Client: Which surface of the target does this binder cover?

Consultant: A patch of VirK, from Xanthomonas, made of several strands, a loop bearing aromatic and acidic side chains, and a short helical stretch. The structures and all effects on binding are a model's predictions, presumably reasonable but never measured.

Client: Here is the target: MKHAHYRAIAFVMLSHIAVAADARDTLSALASATPLQATYADETPRGLSQVVLGRQRIVFGNANVELVTRYQGTLKTHPRADEDFFSNTMDGADLYSVTNRNDEGFRKLGSSHIRSVALLRETDAQGAASLVLCLSDYEDLNHYFYKDRTFTTCTRFSLGKGALALPHEPGASVR

And the starting design, a 65-residue helical minibinder: MTKEEFNKVMDGIKEFVIEVTGEPLSAYDEFSIREAASKREKYKKLTPEELLEKIKESYLKYIKR

That is our baseline, and each step modifies the best design so far. Does Ser32Gln/Glu35Phe raise, lower or preserve predicted binding? Ser32 hydrogen-bonds to target Arg80 and touches Phe86; Glu35 lies against target Tyr40 and forms a salt bridge with Arg156.

Consultant: It lowers predicted binding sharply, leaving no reliable placement. Phenylalanine cannot keep the salt bridge, and glutamine may crowd a small site.

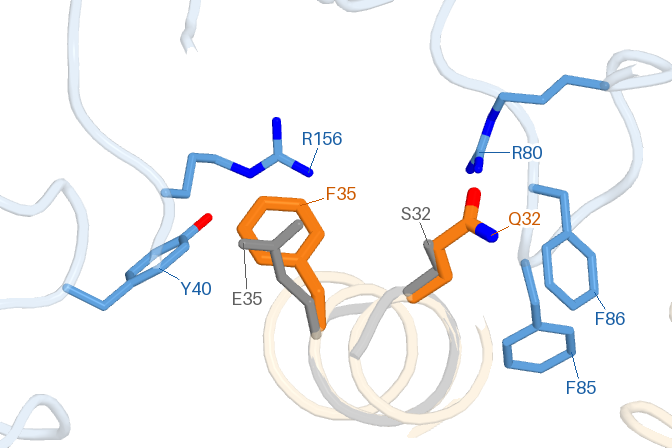
Ser32Gln/Glu35Phe on the earlier pose near target Arg80, Phe86 and Arg156, with old side chains gray, new ones orange and target residues blue. Throughout, dashed lines are the polar contacts of just the one model drawn; the text follows the consensus of the predictions, so the two can differ.

Client: What does Leu25Met/Tyr59Gln do to complex formation? Leu25 has no lasting target contact; Tyr59 rests on target Phe86.

Consultant: Complex formation is predicted to be about unchanged, so the baseline stays. Met25 remains uninvolved and Gln59 only grazes Phe86, suggesting that this particular ring is dispensable.

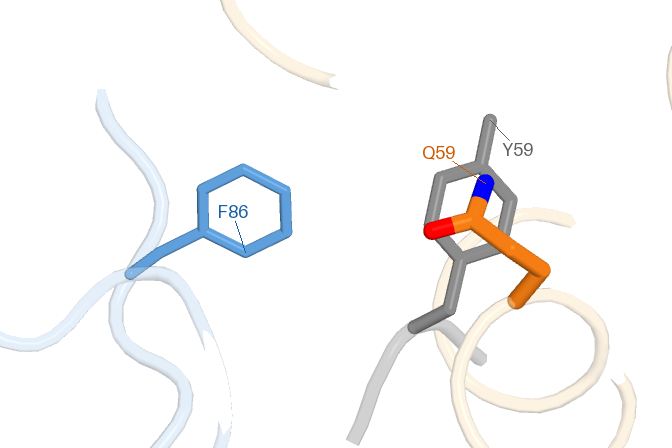
Tyr59Gln beside target Phe86.

Client: Is the target predicted to be bound less tightly after Ala36Met/Tyr62Ile? Ala36 touches target Phe85; Tyr62 meets target His78, Arg80 and Phe86.

Consultant: Yes, less tightly, by prediction. Met36 keeps Phe85, but Ile62 misses Arg80, and binder Arg40 loses its hydrogen bonds to the target. Either substitution could be disturbing the fit against the loop.

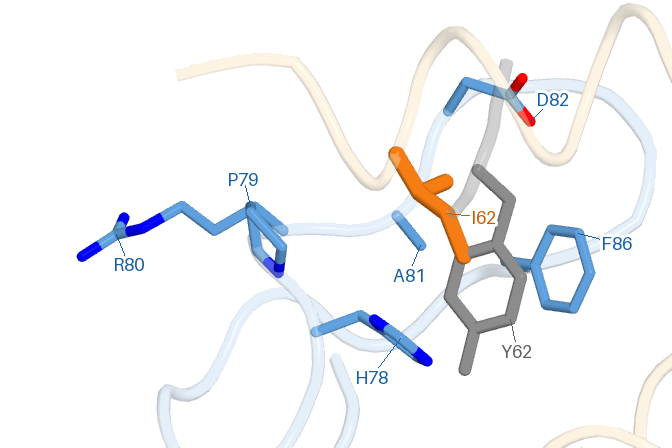
Tyr62Ile with target His78, Arg80 and Phe86.

Client: How does Phe16Tyr/Arg40Gln affect computed affinity? Phe16 makes no stable target contact; binder Arg40 hydrogen-bonds to target Ser87 and the backbone of Asp84.

Consultant: Predicted affinity increases, and this becomes the baseline. Gln40 keeps the backbone bond, which a neutral amide can supply, and binder Arg65 now reaches target His78. Tyr16 stays off the target, and the credit cannot be divided.

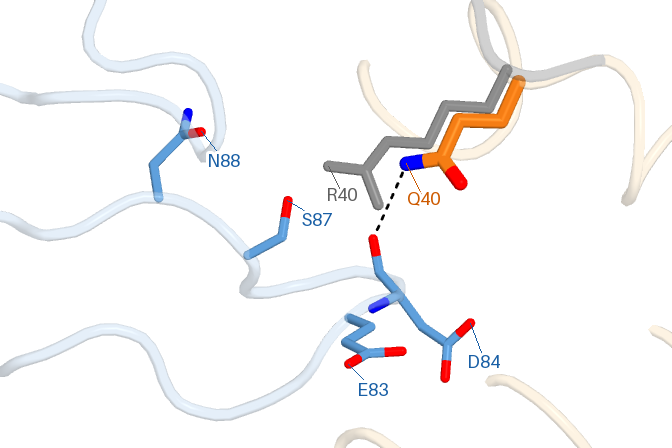
Arg40Gln near target Asp84 and Ser87.

Client: Is Ala27Gln/Ser58Met expected to strengthen or weaken binding? Ala27 sits against target Thr152; Ser58 now hydrogen-bonds to target Asp82 and touches Phe85.

Consultant: It greatly weakens predicted binding, and the binder's position becomes uncertain. Both sites may be too cramped for long side chains, and methionine lacks serine's hydroxyl.

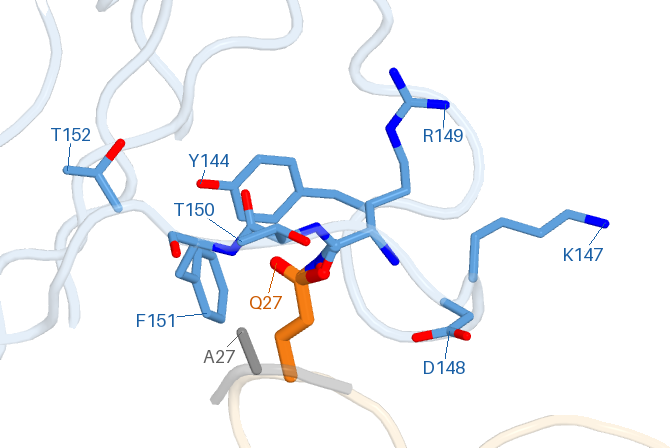
Ala27Gln near target Phe151 and Thr152.

Client: What is the outlook for the complex with Leu51Arg/Tyr62Trp? Leu51 contacts target Phe85; Tyr62 lies along target His78, Ala81 and Phe86.

Consultant: Complex formation is predicted to be disfavoured. Trp62 gains a hydrogen bond to the backbone of target Pro79, but binder Arg51, Ile33 and Lys54 are all off Phe85. Stripping the nonpolar cover from that ring plausibly outweighs the new bond.

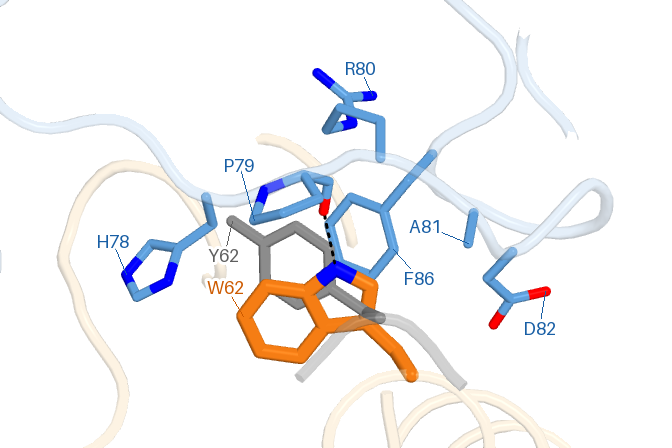
Tyr62Trp with target His78, Pro79 and Phe86.

Client: Is the target predicted to be held less tightly after Lys54Phe/Ser58Leu? Both old residues touch target Phe85, and Ser58 bonds to Asp82.

Consultant: Yes, a looser hold is expected. Both replacements still reach Phe85, but the binder shifts, and Leu58 meets Asp82 with no way to hydrogen-bond. A nonpolar side chain probably suits that carboxylate poorly.

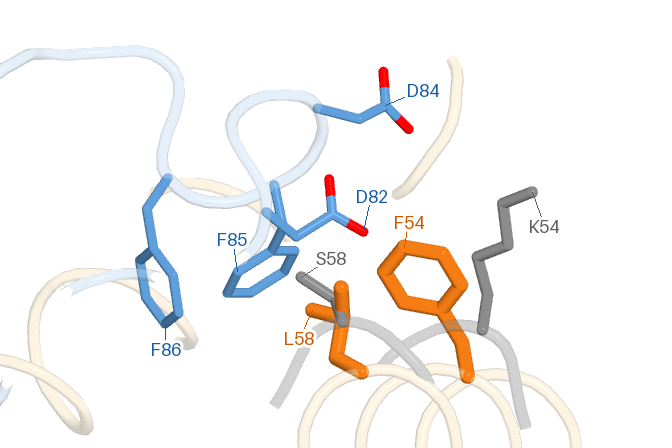
Lys54Phe/Ser58Leu around target Asp82, Asp84 and Phe85.

Client: Evaluate the effect of Lys54Leu/Tyr59Phe on modelled affinity. Lys54 leans on target Phe85, and Tyr59 on Phe86.

Consultant: Computed affinity decreases steeply, with no dependable pose. Since position 59 tolerated glutamine, I suspect the loss of lysine near target Asp84, though Tyr59's polar tip could matter too.

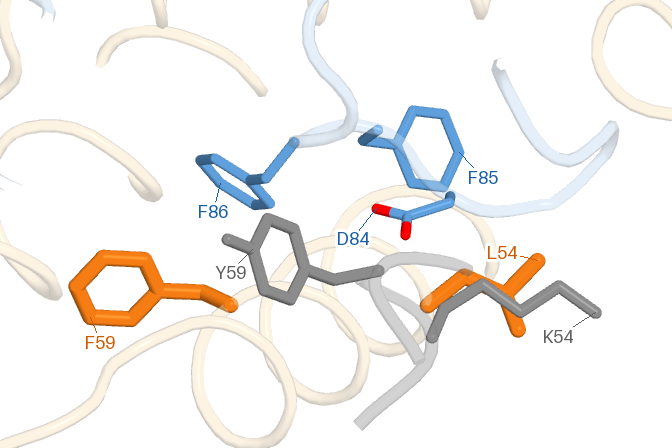
Lys54Leu/Tyr59Phe near target Asp84, Phe85 and Phe86.

Client: Does Lys39Ala/Ile55Lys raise, lower or preserve computed binding? Lys39 touches target Tyr40 and pairs with Glu43; Ile55 contacts target Phe85.

Consultant: It lowers predicted binding drastically, and no clear arrangement emerges. Alanine gives up lysine's reach and charge, while Lys55 probably brings a charge into the nonpolar cluster around Phe85.

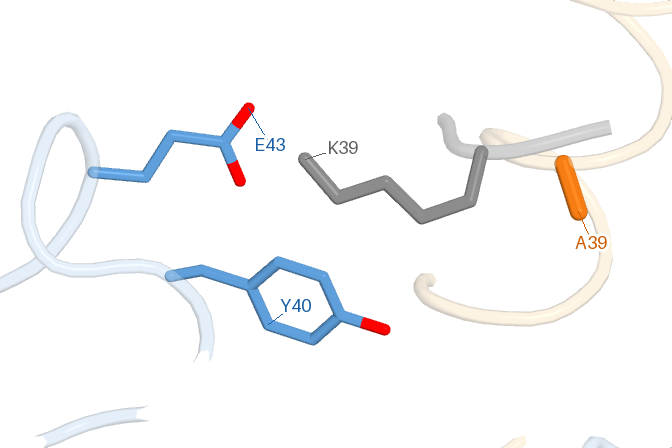
Lys39Ala near target Tyr40 and Glu43.

Client: What happens to complex formation with Ile13Phe/Tyr43Leu? Ile13 has no regular target contact; Tyr43 hydrogen-bonds to target Asp84 and lies against it and Phe85.

Consultant: Complex formation is predicted to be favoured, so both substitutions join the baseline. Leu43 keeps only Phe85, suggesting that nonpolar fit matters more here than the hydrogen bond. Phe13 stays off the target but might help the binder's own core.

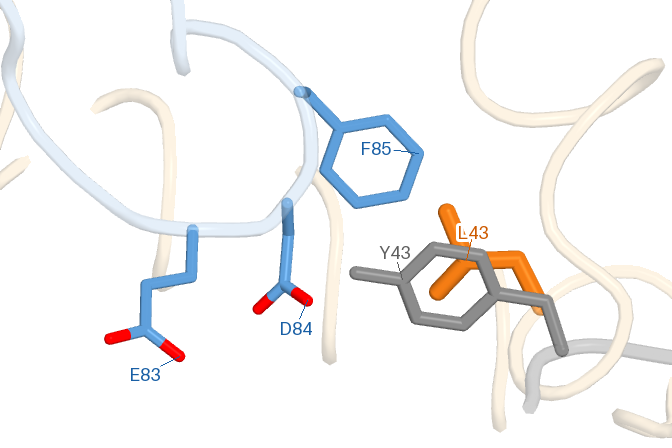
Tyr43Leu beside target Asp84 and Phe85.

Client: Will modelled binding be less tight after Tyr28Phe/Lys54Phe? Tyr28 nestles against target Met90, Leu120 and Glu122, hydrogen-bonding to the last. Lys54 touches target Phe85 and now forms a salt bridge with Asp84.

Consultant: Yes, far less tight in the prediction, with no trustworthy placement. Each substitution removes a polar link to an acid. Phe54 appeared earlier in a milder setback, which casts suspicion on Tyr28's lost hydroxyl, although the partner substitution and baseline differ.

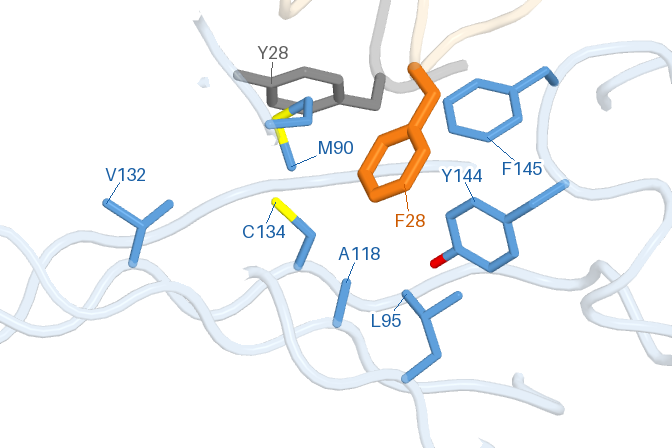
Tyr28Phe among target Met90, Val132 and Phe145.

Client: How is affinity expected to respond to Val17Ala/Glu30Ser? Neither old residue touches the target consistently.

Consultant: Predicted affinity increases, giving a new baseline. Neither replacement contacts the target, so the effect seems indirect. Binder Phe31 gains target Tyr40 and Thr155, and binder Arg34 pairs with target Asp42, while Lys39 loses target Glu43. Smaller side chains may let the second helix settle better.

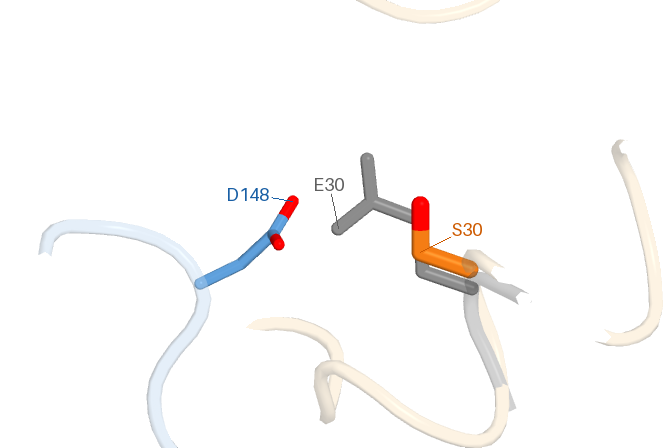
Glu30Ser near target Asp148.

Client: Which way does Phe31Leu/Leu43Val move computed binding? Phe31 spans target Tyr40, Val132, Cys154, Thr155 and Arg156; Leu43 touches target Phe85.

Consultant: It lowers predicted binding substantially. The binder shifts, Leu31 retains just Val132 and Cys154, and Val43 leaves Phe85. Both seem too small for their sites.

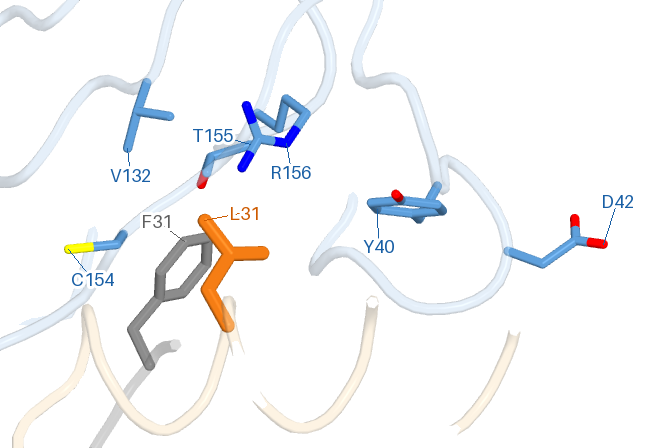
Phe31Leu with target Tyr40, Val132, Cys154 and Arg156.

Client: Predict complex formation with Glu35Trp/Tyr59Leu. Glu35 still meets target Tyr40 and pairs with Arg156; Tyr59 contacts target Phe86.

Consultant: It is predicted to be strongly disfavoured, without a credible pose. Position 59 has shown some tolerance, so trading the salt bridge for a bulky ring is the likelier cause.

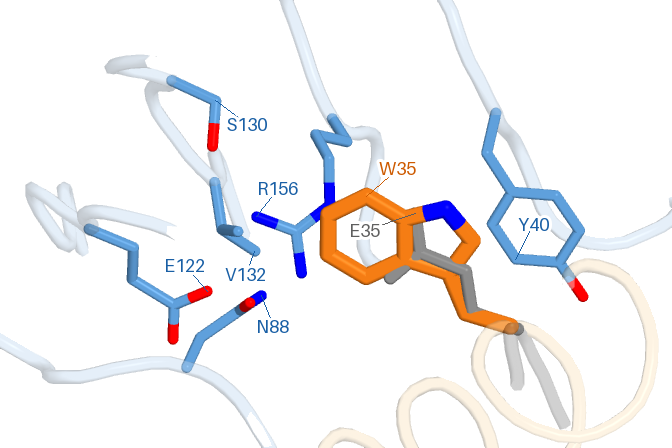
Glu35Trp on the earlier pose near target Tyr40 and Arg156.

Client: Is the target expected to be bound less tightly after Lys42Glu/Leu43Thr? Lys42 pairs with target Asp84 and hydrogen-bonds to the backbone of Glu83; Leu43 rests on target Phe85.

Consultant: Yes, much less tightly, as modelled. Thr43 still touches Phe85, but Glu42 disengages and the binder moves. The acidic loop presumably repels the reversed charge.

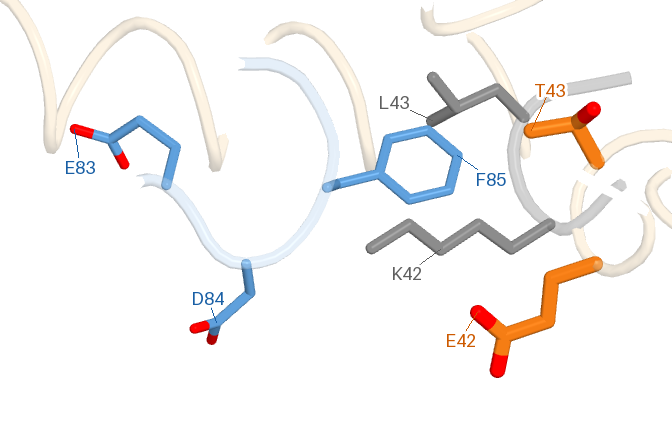
Lys42Glu/Leu43Thr near target Glu83, Asp84 and Phe85.

Client: What is the predicted effect of Pro24Glu/Glu35Lys on affinity? Pro24 just brushes target Tyr146; Glu35 has its contacts with target Tyr40 and Arg156.

Consultant: Expected affinity falls steeply, and the pose is unresolved. Lys35 would put a positive charge by Arg156, and losing proline may also loosen the binder's loop.

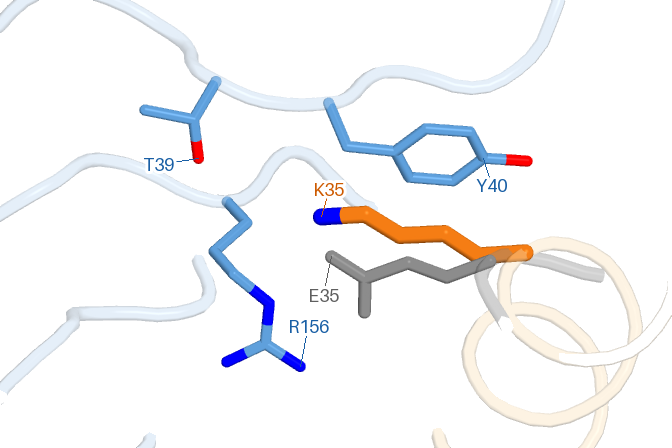
Glu35Lys on the earlier pose near target Tyr40 and Arg156.

Client: Does Glu35Tyr/Tyr62Asp raise, lower or preserve modelled binding? Glu35 touches target Tyr40 and pairs with Arg156; Tyr62 covers target His78, Ala81 and Phe86.

Consultant: It lowers predicted binding greatly. The binder shifts, and Tyr35 hydrogen-bonds to target Glu122 while binder Tyr28 loses that bond. Asp62 keeps only Phe86. The new bond apparently cannot repay the lost salt bridge and packing.

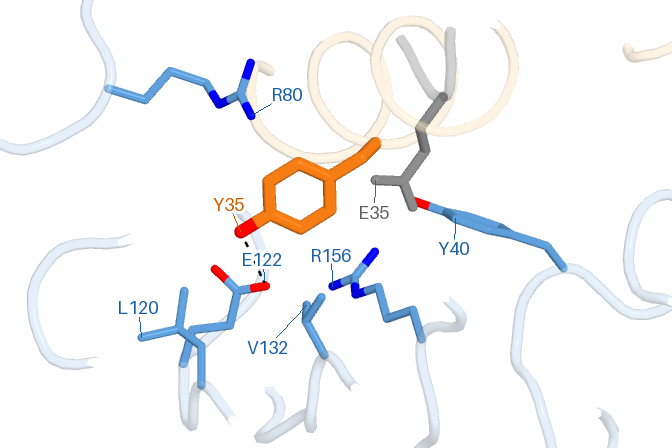
Glu35Tyr with target Tyr40, Glu122 and Arg156.

Client: How does the complex fare with Asp29Glu/Lys42Val? Asp29 touches target Phe86; Lys42 holds target Asp84 and the Glu83 backbone.

Consultant: Its formation is predicted to be heavily disfavoured. Glu29 keeps Phe86, but Val42 makes no lasting contact, and binder Arg34 loses target Asp42. Valine adds no repulsion, so simply losing lysine's positive charge may be costly.

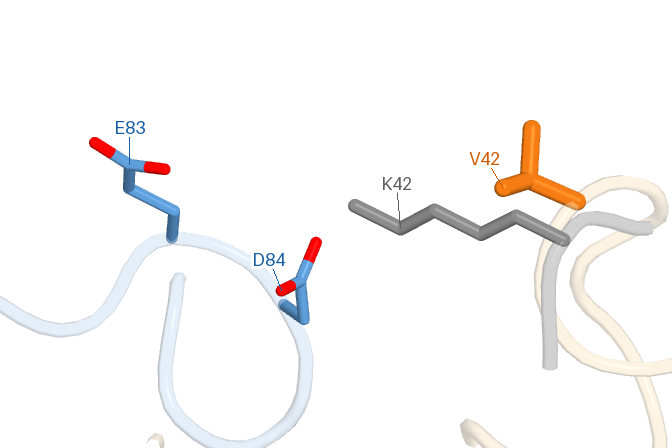
Lys42Val near target Glu83 and Asp84.

Client: Is the target predicted to be bound less tightly after Tyr28Leu/Leu43Gln? Tyr28 contacts target Met90, Leu120 and Phe145 and bonds to Glu122; Leu43 touches target Phe85.

Consultant: Yes, far less tightly by prediction, with no settled placement. Leu28 lacks both ring and hydroxyl, and Gln43 offers a polar group to a nonpolar ring. Either could be responsible.

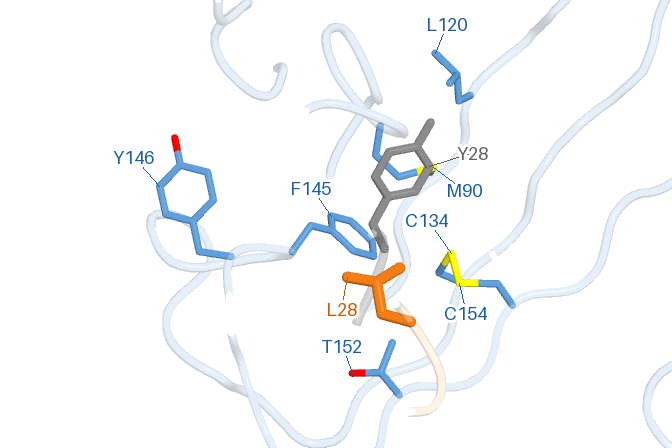
Tyr28Leu among target Met90, Leu120 and Phe145.

Client: Which design comes out best overall?

Consultant: The one carrying Ile13Phe/Phe16Tyr/Val17Ala/Glu30Ser/Arg40Gln/Tyr43Leu. It is predicted to bind far better than the start, with a confidently modelled interface.

Its sequence is: MTKEEFNKVMDGFKEYAIEVTGEPLSAYDSFSIREAASKQEKLKKLTPEELLEKIKESYLKYIKR

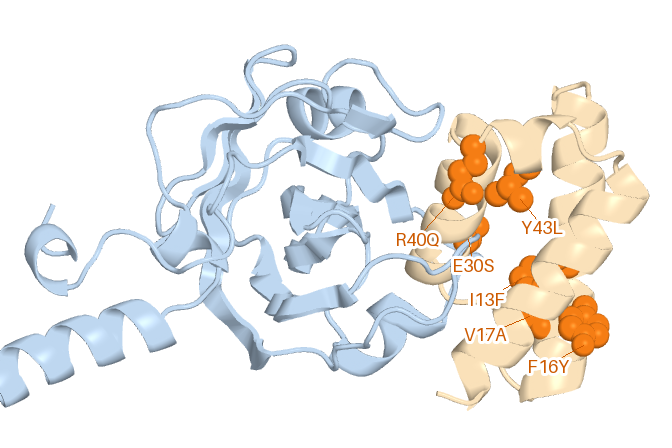
The whole final complex, with the target pale blue, the binder pale orange and side chains differing from the start as orange spheres.

Client: So what does this target want from a binder?

Consultant: Substitutions came in pairs, so individual roles are inferred. On the target's strands, the predictions favor Tyr28, with its ring on Met90 and Leu120 and its hydroxyl on Glu122; a broad ring, Phe31, across Val132 and Cys154; and an acid, Glu35, facing Arg156.

On the target's loop, they favor binder Leu43, Leu51 and Ile55 as nonpolar cover for Phe85, with Tyr62 along His78 and Phe86. The loop's polar groups suit binder Lys42 and Lys54 at Asp84, Gln40 at its backbone, and Ser58 at Asp82. Residues off the interface may help indirectly.

The predictions argue against enlarging binder positions 27, 32 or 58, shrinking 31, replacing the charges at 35, 42 or 54, or putting charged or polar groups in place of the nonpolar side chains around target Phe85.